Minibinder variants against ExiS

A tryptophan stands out on one helix of ExiS, a Metamycoplasma protein, with a tyrosine beside it and charged side chains farther along in both directions. A 74-residue minibinder lies against this site with two helices. All structures and binding outcomes here are computed from models of the interface, and none is measured.

Target sequence: MPTWKELKINIKSLLHKNNPKTFKIWKSKFQDIFLSRLKHWMKKENIDFKLISKYYEVLFYWSFINYRREMQLKEFLKSKGFLVSFSNLKLDAIFKVDLIAIKENQKLYVQLKNRFVNFSISDRKKLIHFANIRNSIPLLVTKQKNTYSFWNLISEEEFNF

Starting binder, the initial running best: MSTDLSLSDFSPEEAELIKSLAEATSAAVNVLRDAAADNRDDLDGDAQDFLEDAVHKLQAVRNFLQDVVNNGEQ

Predicted structure:
């Protein structure tokens, strides 16, 4: 997979900056420029254009869906009384933090995954270490049957609000 | 999900079936993926989760079949 630097377009930054509510809006604004940058990169790297759907889906389609999932979780945590912000590039890349949620003296460092097994042991250790030195709670959040599971990675039990 | 399998690992009859399935699966992915994303806000959360999982799995199948076909184009 190419990096955003190799593509000369950062889809994650565009999603956060523009906050598109629907995929139709997202496509209408950014699909043509994204495909232009993707095709340019594929030509430069001598990658068969028959693979374009594979790259489009990972980089453009699922990035949008994941952004909507993170927004949905953010709104849920706000409904529980938390002040919630998206992570920055350093916290996401180094410590695997998607969201930061703060309520009174409680601070949560949150990673959202579709499934628990999709968060590697190495990445779990990074998030645990970061939260531990900050006396904070590292949460791995998954969603099943319209219900969130909030797993505390330090105590190894479900987090309750 | 890449594979080392190629069309040459199969009989000619099996290879033609794989090509046909790759094309049909790719068409199905395009339709389902776009419909799911365009109508996402109109779905309840259980329907959202089911449909997104179905799209993901169908994309994985299409990618596997496409890899088999592409490997055999030597």
């Amino acid at each position: 997979m190419p990096t955003w630097k190799e593509l000369k377009i950062n889809i994650k930054s565009l999603l956060h900056k523009n906050n598109p509510k629907t995929f139709k809006i997202w496509k209408s604004k950014f699909q043509d420029i994204f495909l232009s940058r993707l095709k340019h990169w594929m030509k430069k790297e001598n990658i068969d254009f028959k693979l374009i759907s594979k790259y489009y889906e990972v980089l453009f389609y699922w990035s949008f869906i994941n952004y909507r999932r993170e927004m949905q979780l953010k709104e849920f945590l706000k409904s529980k009384g938390f002040l919630v912000s998206f992570s920055n590039l350093k916290l996401d890349a180094i410590f695997k933090v998607d969201l930061i949620a703060i309520k009174e003296n409680q601070k949560l460092y949150v990673q959202l995954k579709n499934r628990f097994v999709n968060f590697s042991i190495s990445d779990r250790k990074k998030l645990i270490h970061f939260a531990n030195i900050r006396n904070s709670i590292p949460l791995l959040v998954t969603k099943q049957k319209n219900t969130y599971s909030f797993w505390n990675l330090i105590s190894e039990e479900e987090f309750n609000f | 999900m890449s594979t080392d399998l190629s069309l040459s690992d199969f009989s000619p009859e099996e290879a033609e079936l794989i090509k046909s399935l790759a094309e049909a699966t790719s068409a199905a992915v395009n339709v389902l993926r776009d419909a799911a994303a365009d109508n996402r806000d109109d779905l309840d959360g259980d329907a959202q989760d089911f449909l997104e999982d179905a799209v993901h799995k169908l994309q994985a199948v299409r990618n596997f079949l496409q890899d088999v076909v592409n490997n055999g184009e030597q």

1. The binder with Asp38Trp should bind the target less avidly than the running best. Asp38, on the binder's first helix, forms a salt bridge with target Lys27. Tryptophan removes the charge and adds a bulky ring, either of which could be the trouble, but the mutant cannot be placed reliably on the target. Asp38 stays.

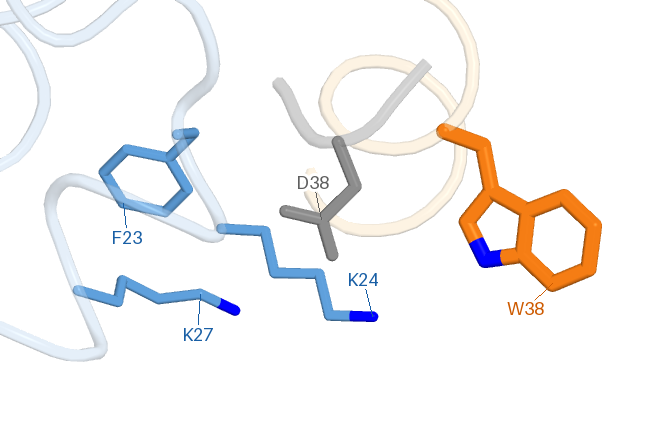
Asp38Trp laid onto the earlier pose, with the old side chain gray, the new one orange, and target Phe23, Lys24 and Lys27 blue. Here and below, any dashes link polar atoms that lie close in one sampled model; some don't hold up in repeat predictions, and the text doesn't count them.

2. Carrying His56Val and Gln59His, the binder is predicted to be weaker than the running best. Both original residues lie on its second helix against target Trp62, the site's tryptophan; Gln59 also hydrogen-bonds to that residue and touches target Glu57. The mutant has no dependable binding geometry, and the blame cannot be divided between the edits. Neither is kept.

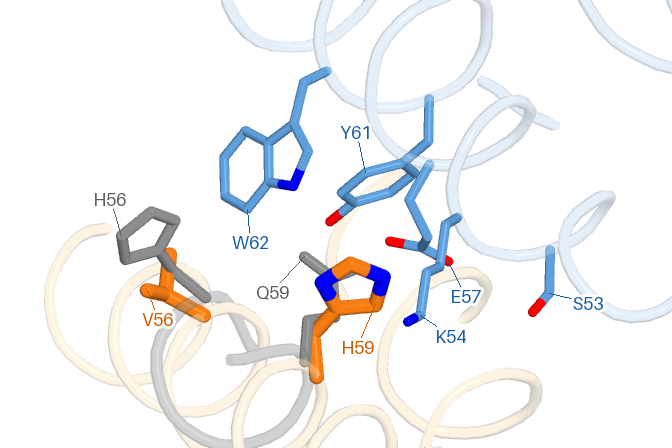
His56Val and Gln59His beside target Lys54, Glu57, Tyr61 and Trp62.

3. The Ala36Phe variant gains a great deal of predicted affinity. Alanine at this first-helix position makes no lasting contact, whereas phenylalanine reaches target Ile65, plausibly covering hydrophobic surface that a methyl group cannot. Binder Asp34 and the Asp38 side chain also engage target Phe23, and binder Ala37 meets target Phe64, while binder Arg33 leaves target Tyr56. This mutant becomes the running best.

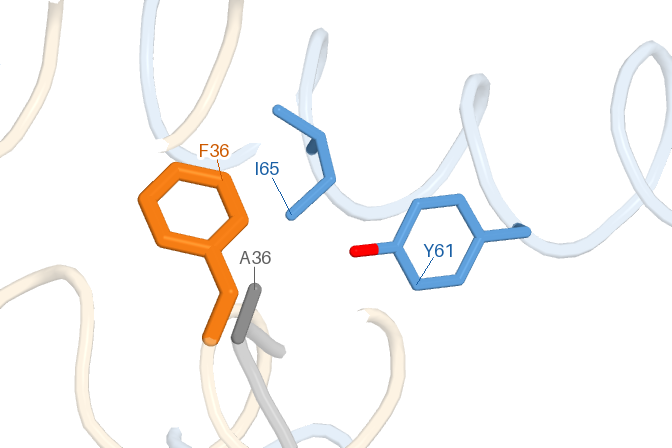
Ala36Phe with target Tyr61 and Ile65.

4. With Glu52Asp, modelled binding to the target is diminished. On the second helix, Glu52 rests against target Trp62 and hydrogen-bonds to target Asn114. Aspartate, one carbon shorter, pairs with target Arg69 instead, and first-helix contacts lapse, including that of binder Phe36 with target Ile65. Since the charge is unchanged, reach appears to matter. Glu52 stays.

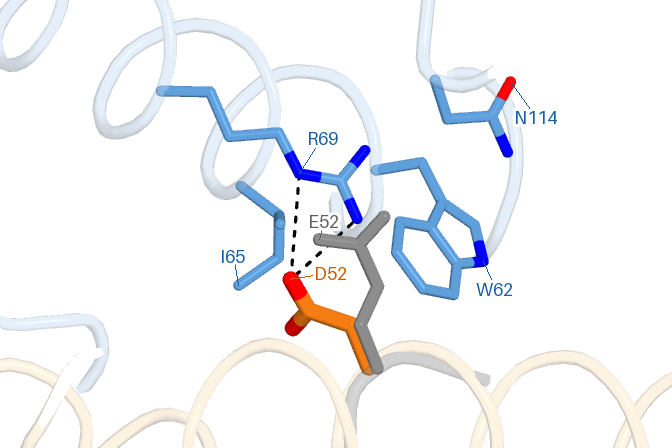
Glu52Asp among target Trp62, Ile65, Arg69 and Asn114.

5. Per the model, Val55Trp probably impairs recognition of the target severely. Val55 sits on the second helix against the rings of target Tyr61 and Trp62. No convincing complex emerges with tryptophan, which suggests that a space suited to valine cannot take an indole. The edit is dropped.

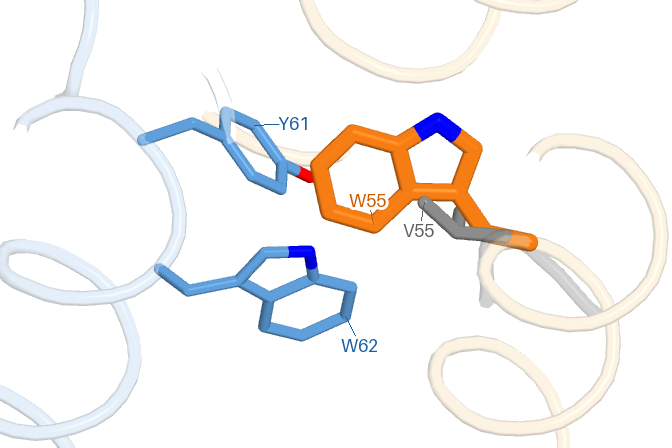
Val55Trp laid onto the earlier pose, next to target Tyr61 and Trp62.

6. The binder with Arg33Gln should bind about as avidly as the running best. First-helix Arg33 forms a salt bridge with target Glu57 and holds target Tyr61 through packing and a backbone hydrogen bond. Glutamine preserves the Tyr61 contacts, and a new hydrogen bond from binder Asn63 to target Glu57 may offset the missing bridge. Arg33 is retained.

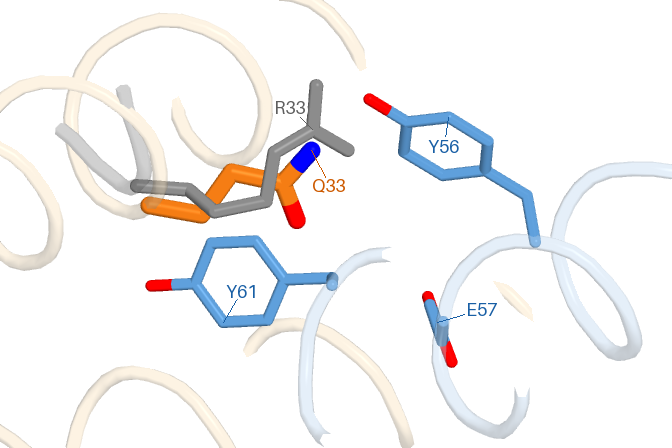
Arg33Gln near target Tyr56, Glu57 and Tyr61.

7. Carrying Arg40Glu, the binder is expected to be far weaker than the running best. First-helix Arg40 lies across target Ile65, Arg68 and Arg69 and hydrogen-bonds to target Gln72. Glutamate turns the like-charge encounter with Arg69 into a salt bridge but gives up Arg68 and Gln72. Elsewhere binder Asp49 gains target Arg115, while binder Gly45, Asp46 and Val55 lose target Asn146, Lys145 and Tyr61, respectively. The losses seem to outweigh the better charge pairing, and the edit is dropped.

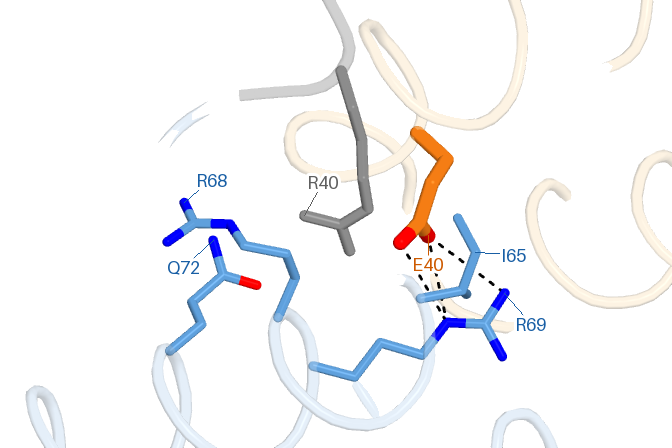
Arg40Glu with target Ile65, Arg68, Arg69 and Gln72.

8. The Asp38Phe variant loses much of its predicted affinity. In the running best, Asp38 touches target Lys24 and hydrogen-bonds to the target backbone at Phe23 and Lys24. A phenyl ring cannot make such bonds, a likely reason that the mutant finds no settled position. Asp38 stays.

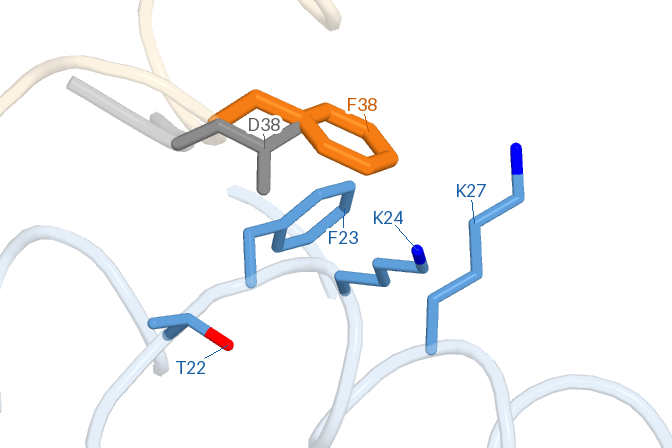
Asp38Phe beside target Thr22, Phe23, Lys24 and Lys27.

9. Here Ala37Ile and Asp41Asn are examined together, and computed binding is sharply diminished. On the first helix, Ala37 nestles among target Phe23, Tyr61 and Phe64, while Asp41 forms a salt bridge with target Arg68. Isoleucine may crowd the rings, and asparagine lacks the charge for the bridge. The mutant's placement is uncertain and the effects cannot be separated. Neither edit is kept.

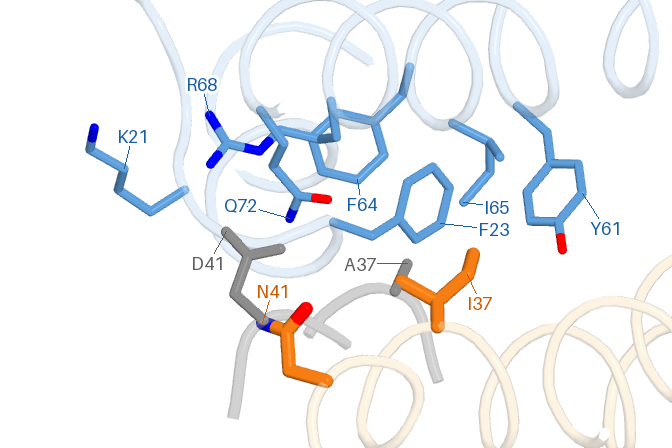
Ala37Ile and Asp41Asn with target Phe23, Tyr61, Phe64 and Arg68.

10. Per the model, Gln59Ile probably enhances recognition of the target. Isoleucine gives up glutamine's hydrogen bonds to target Glu57 and Trp62 but still lies against both, and binder Arg33 regains target Tyr56. A nonpolar side chain may suit the neighbouring indole better than a polar one, which must shed water to bind. This mutant becomes the running best.

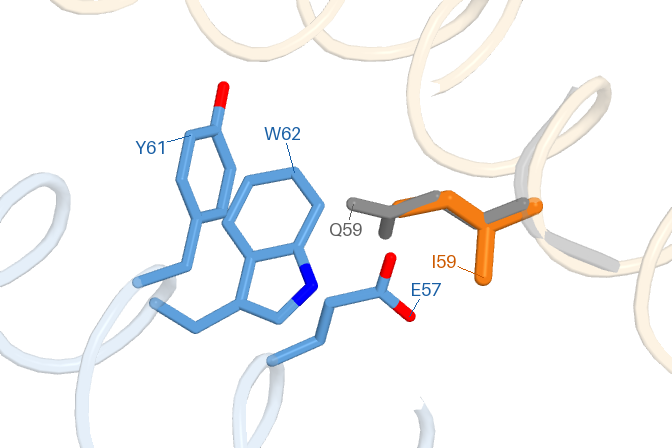
Gln59Ile next to target Glu57, Tyr61 and Trp62.

11. The binder with Asp38Arg should bind far less avidly than the running best. Aspartate accepts hydrogen bonds from the target backbone at Phe23 and Lys24. Arginine is a longer, donor side chain that would bring positive charge near the target's lysines. That mismatch is an inference, since no trustworthy complex is obtained. Asp38 stays.

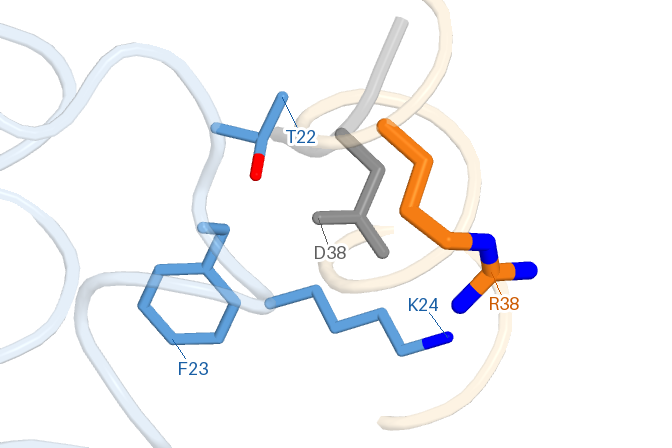
Asp38Arg laid onto the earlier pose, by target Thr22, Phe23 and Lys24.

12. Carrying His56Lys, the binder is predicted to be stronger than the running best. Histidine and lysine both lean on target Trp62, so the contacts do not explain the gain. One possibility is that lysine's long, positively charged side chain suits the electron-rich indole. The edit is carried forward.

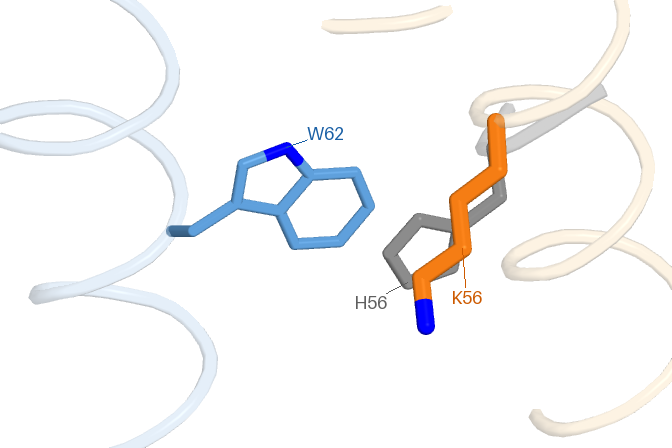
His56Lys with target Trp62.

13. The variant with Ala37Gly and Arg40Tyr gains predicted affinity. Glycine trades alanine's packing among the target's aromatic rings for a backbone-to-backbone hydrogen bond with target Phe23. Tyrosine keeps target Ile65 and Arg69, adds target Arg68 and removes the like-charge encounter. Binder Gly45 and Gln48 gain hydrogen bonds to target Lys145 and Gln72, while binder Asp38 loses its bond to Phe23 and settles against target Lys24. A closer approach and less repulsion could both contribute, but neither edit is tested alone. Both join the running best.

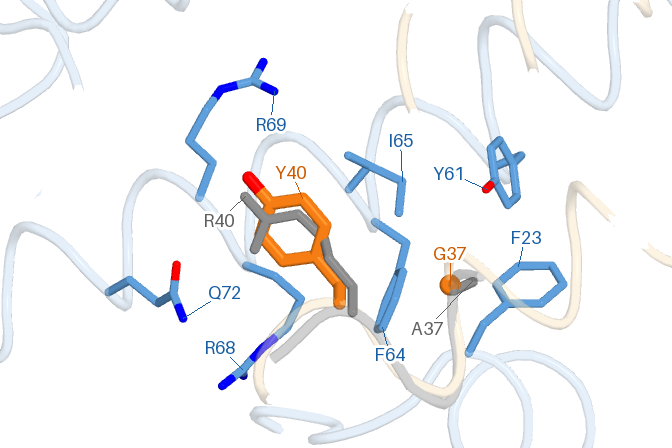
Ala37Gly and Arg40Tyr among target Phe23, Tyr61, Phe64, Ile65, Arg68 and Arg69.

14. With Asp38Ile and Asp49His together, modelled binding is greatly diminished. Binder Asp38 hydrogen-bonds to the backbone of target Lys24, and second-helix Asp49 forms a salt bridge with target Arg115. The mutant lacks both carboxylates and adopts no clear binding mode; either loss could be responsible. Both aspartates stay.

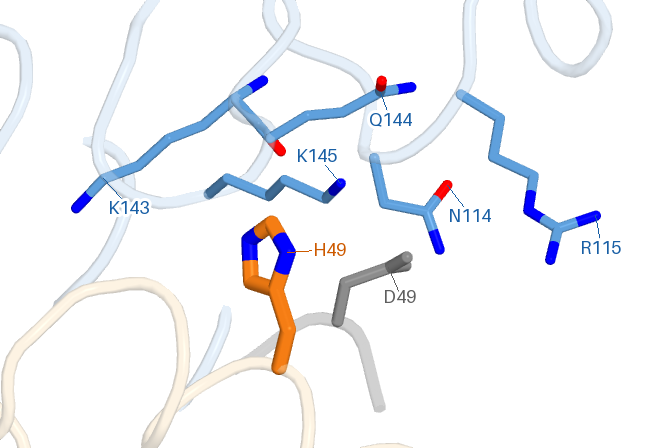
Asp49His near target Asn114, Arg115, Lys143 and Lys145.

15. Per the model, Arg33Lys probably leaves recognition of the target intact. Lysine reproduces arginine's salt bridge with target Glu57 and its contacts with target Tyr61, as might be expected of another long, positive side chain. Binder Asp34 slips off target Phe23 at no evident cost. The running best keeps Arg33.

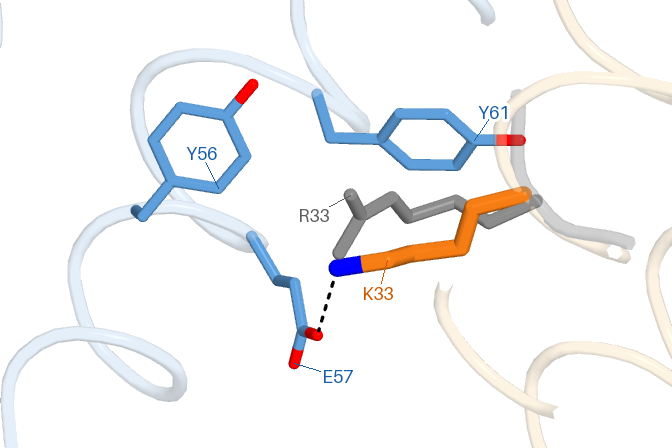
Arg33Lys beside target Tyr56, Glu57 and Tyr61.

16. The binder with Arg62Ser should bind less avidly than the running best. Arg62 reaches from the second helix to form a salt bridge with target Glu57. Serine, short and neutral, makes no persistent contact, and binder Arg33 also loses its packing against Glu57. A looser hold on this glutamate probably explains the decline. Arg62 stays.

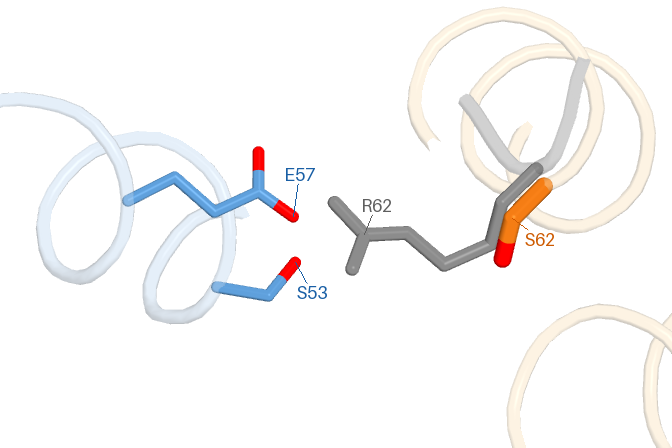
Arg62Ser with target Ser53 and Glu57.

17. Carrying Asp49Pro, the binder is expected to be weaker than the running best. Aspartate's salt bridge with target Arg115 disappears, and proline offers the target nothing in its place. Binder Asp41 and Gln48 lose their hydrogen bonds to target Gln72, although binder Gly45 gains one to target Asn146. Proline may also distort the second helix, so charge need not be the only cause. The edit is dropped.

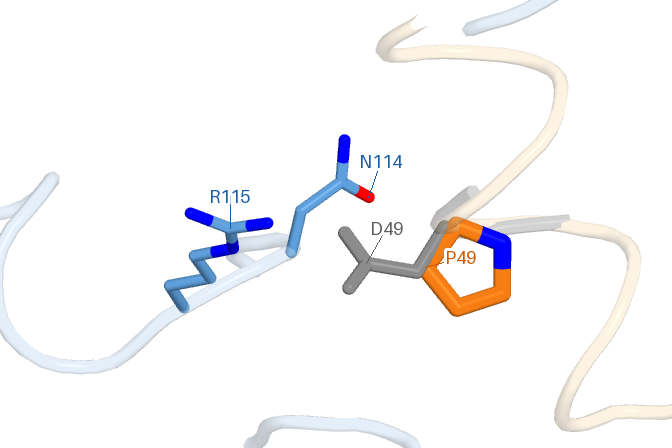
Asp49Pro next to target Asn114 and Arg115.

18. The Gly45Asn variant roughly keeps its predicted affinity. Early in the second helix, Gly45 bonds backbone to backbone with target Lys145. Asparagine lies along target Lys143, Gln144 and Lys145 and hydrogen-bonds to the target backbone at Gln144 and Thr147. Meanwhile binder Asp49 switches its salt bridge from target Arg115 to Lys143, and binder Asp41 releases target Gln72. Gains and losses apparently cancel, and Gly45 is retained.

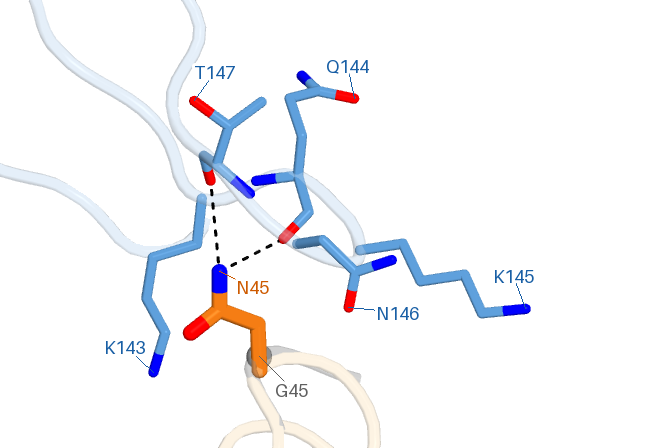
Gly45Asn along target Lys143, Gln144, Lys145, Asn146 and Thr147.

The best design overall is mutant 13, which carries Ala36Phe, Ala37Gly, Arg40Tyr, His56Lys and Gln59Ile. It is predicted to bind far better than the start, with a well-defined modelled interface.

Final sequence: MSTDLSLSDFSPEEAELIKSLAEATSAAVNVLRDAFGDNYDDLDGDAQDFLEDAVKKLIAVRNFLQDVVNNGEQ

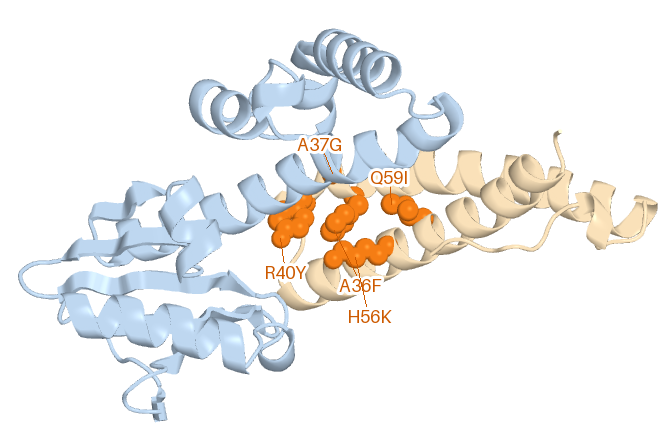
The whole final complex, with the target pale blue, the binder pale orange and the side chains that differ from the start as orange spheres.

The predictions favor a binder that covers the target's Tyr61, Trp62 and Ile65 with closely fitted side chains. On the binder's first helix, phenylalanine at 36 is the clearest single contributor, and glycine at 37 with tyrosine at 40 is favored as a pair. On its second helix, the preferences are compact valine at 55, lysine at 56 and nonpolar isoleucine at 59.

Around that core, the predictions favor well-placed charges on the binder: Asp38 at the target backbone near Lys24, the full reach of Glu52 toward target Asn114, Arg62 opposite target Glu57, and probably Asp49 facing target Arg115. Binder position 33 tolerates glutamine or lysine, and 45 tolerates asparagine. The choices to avoid are aromatic residues or arginine at 38, tryptophan at 55, proline at 49, shortened side chains at 52 and 62, and glutamate at 40, despite the salt bridge it makes.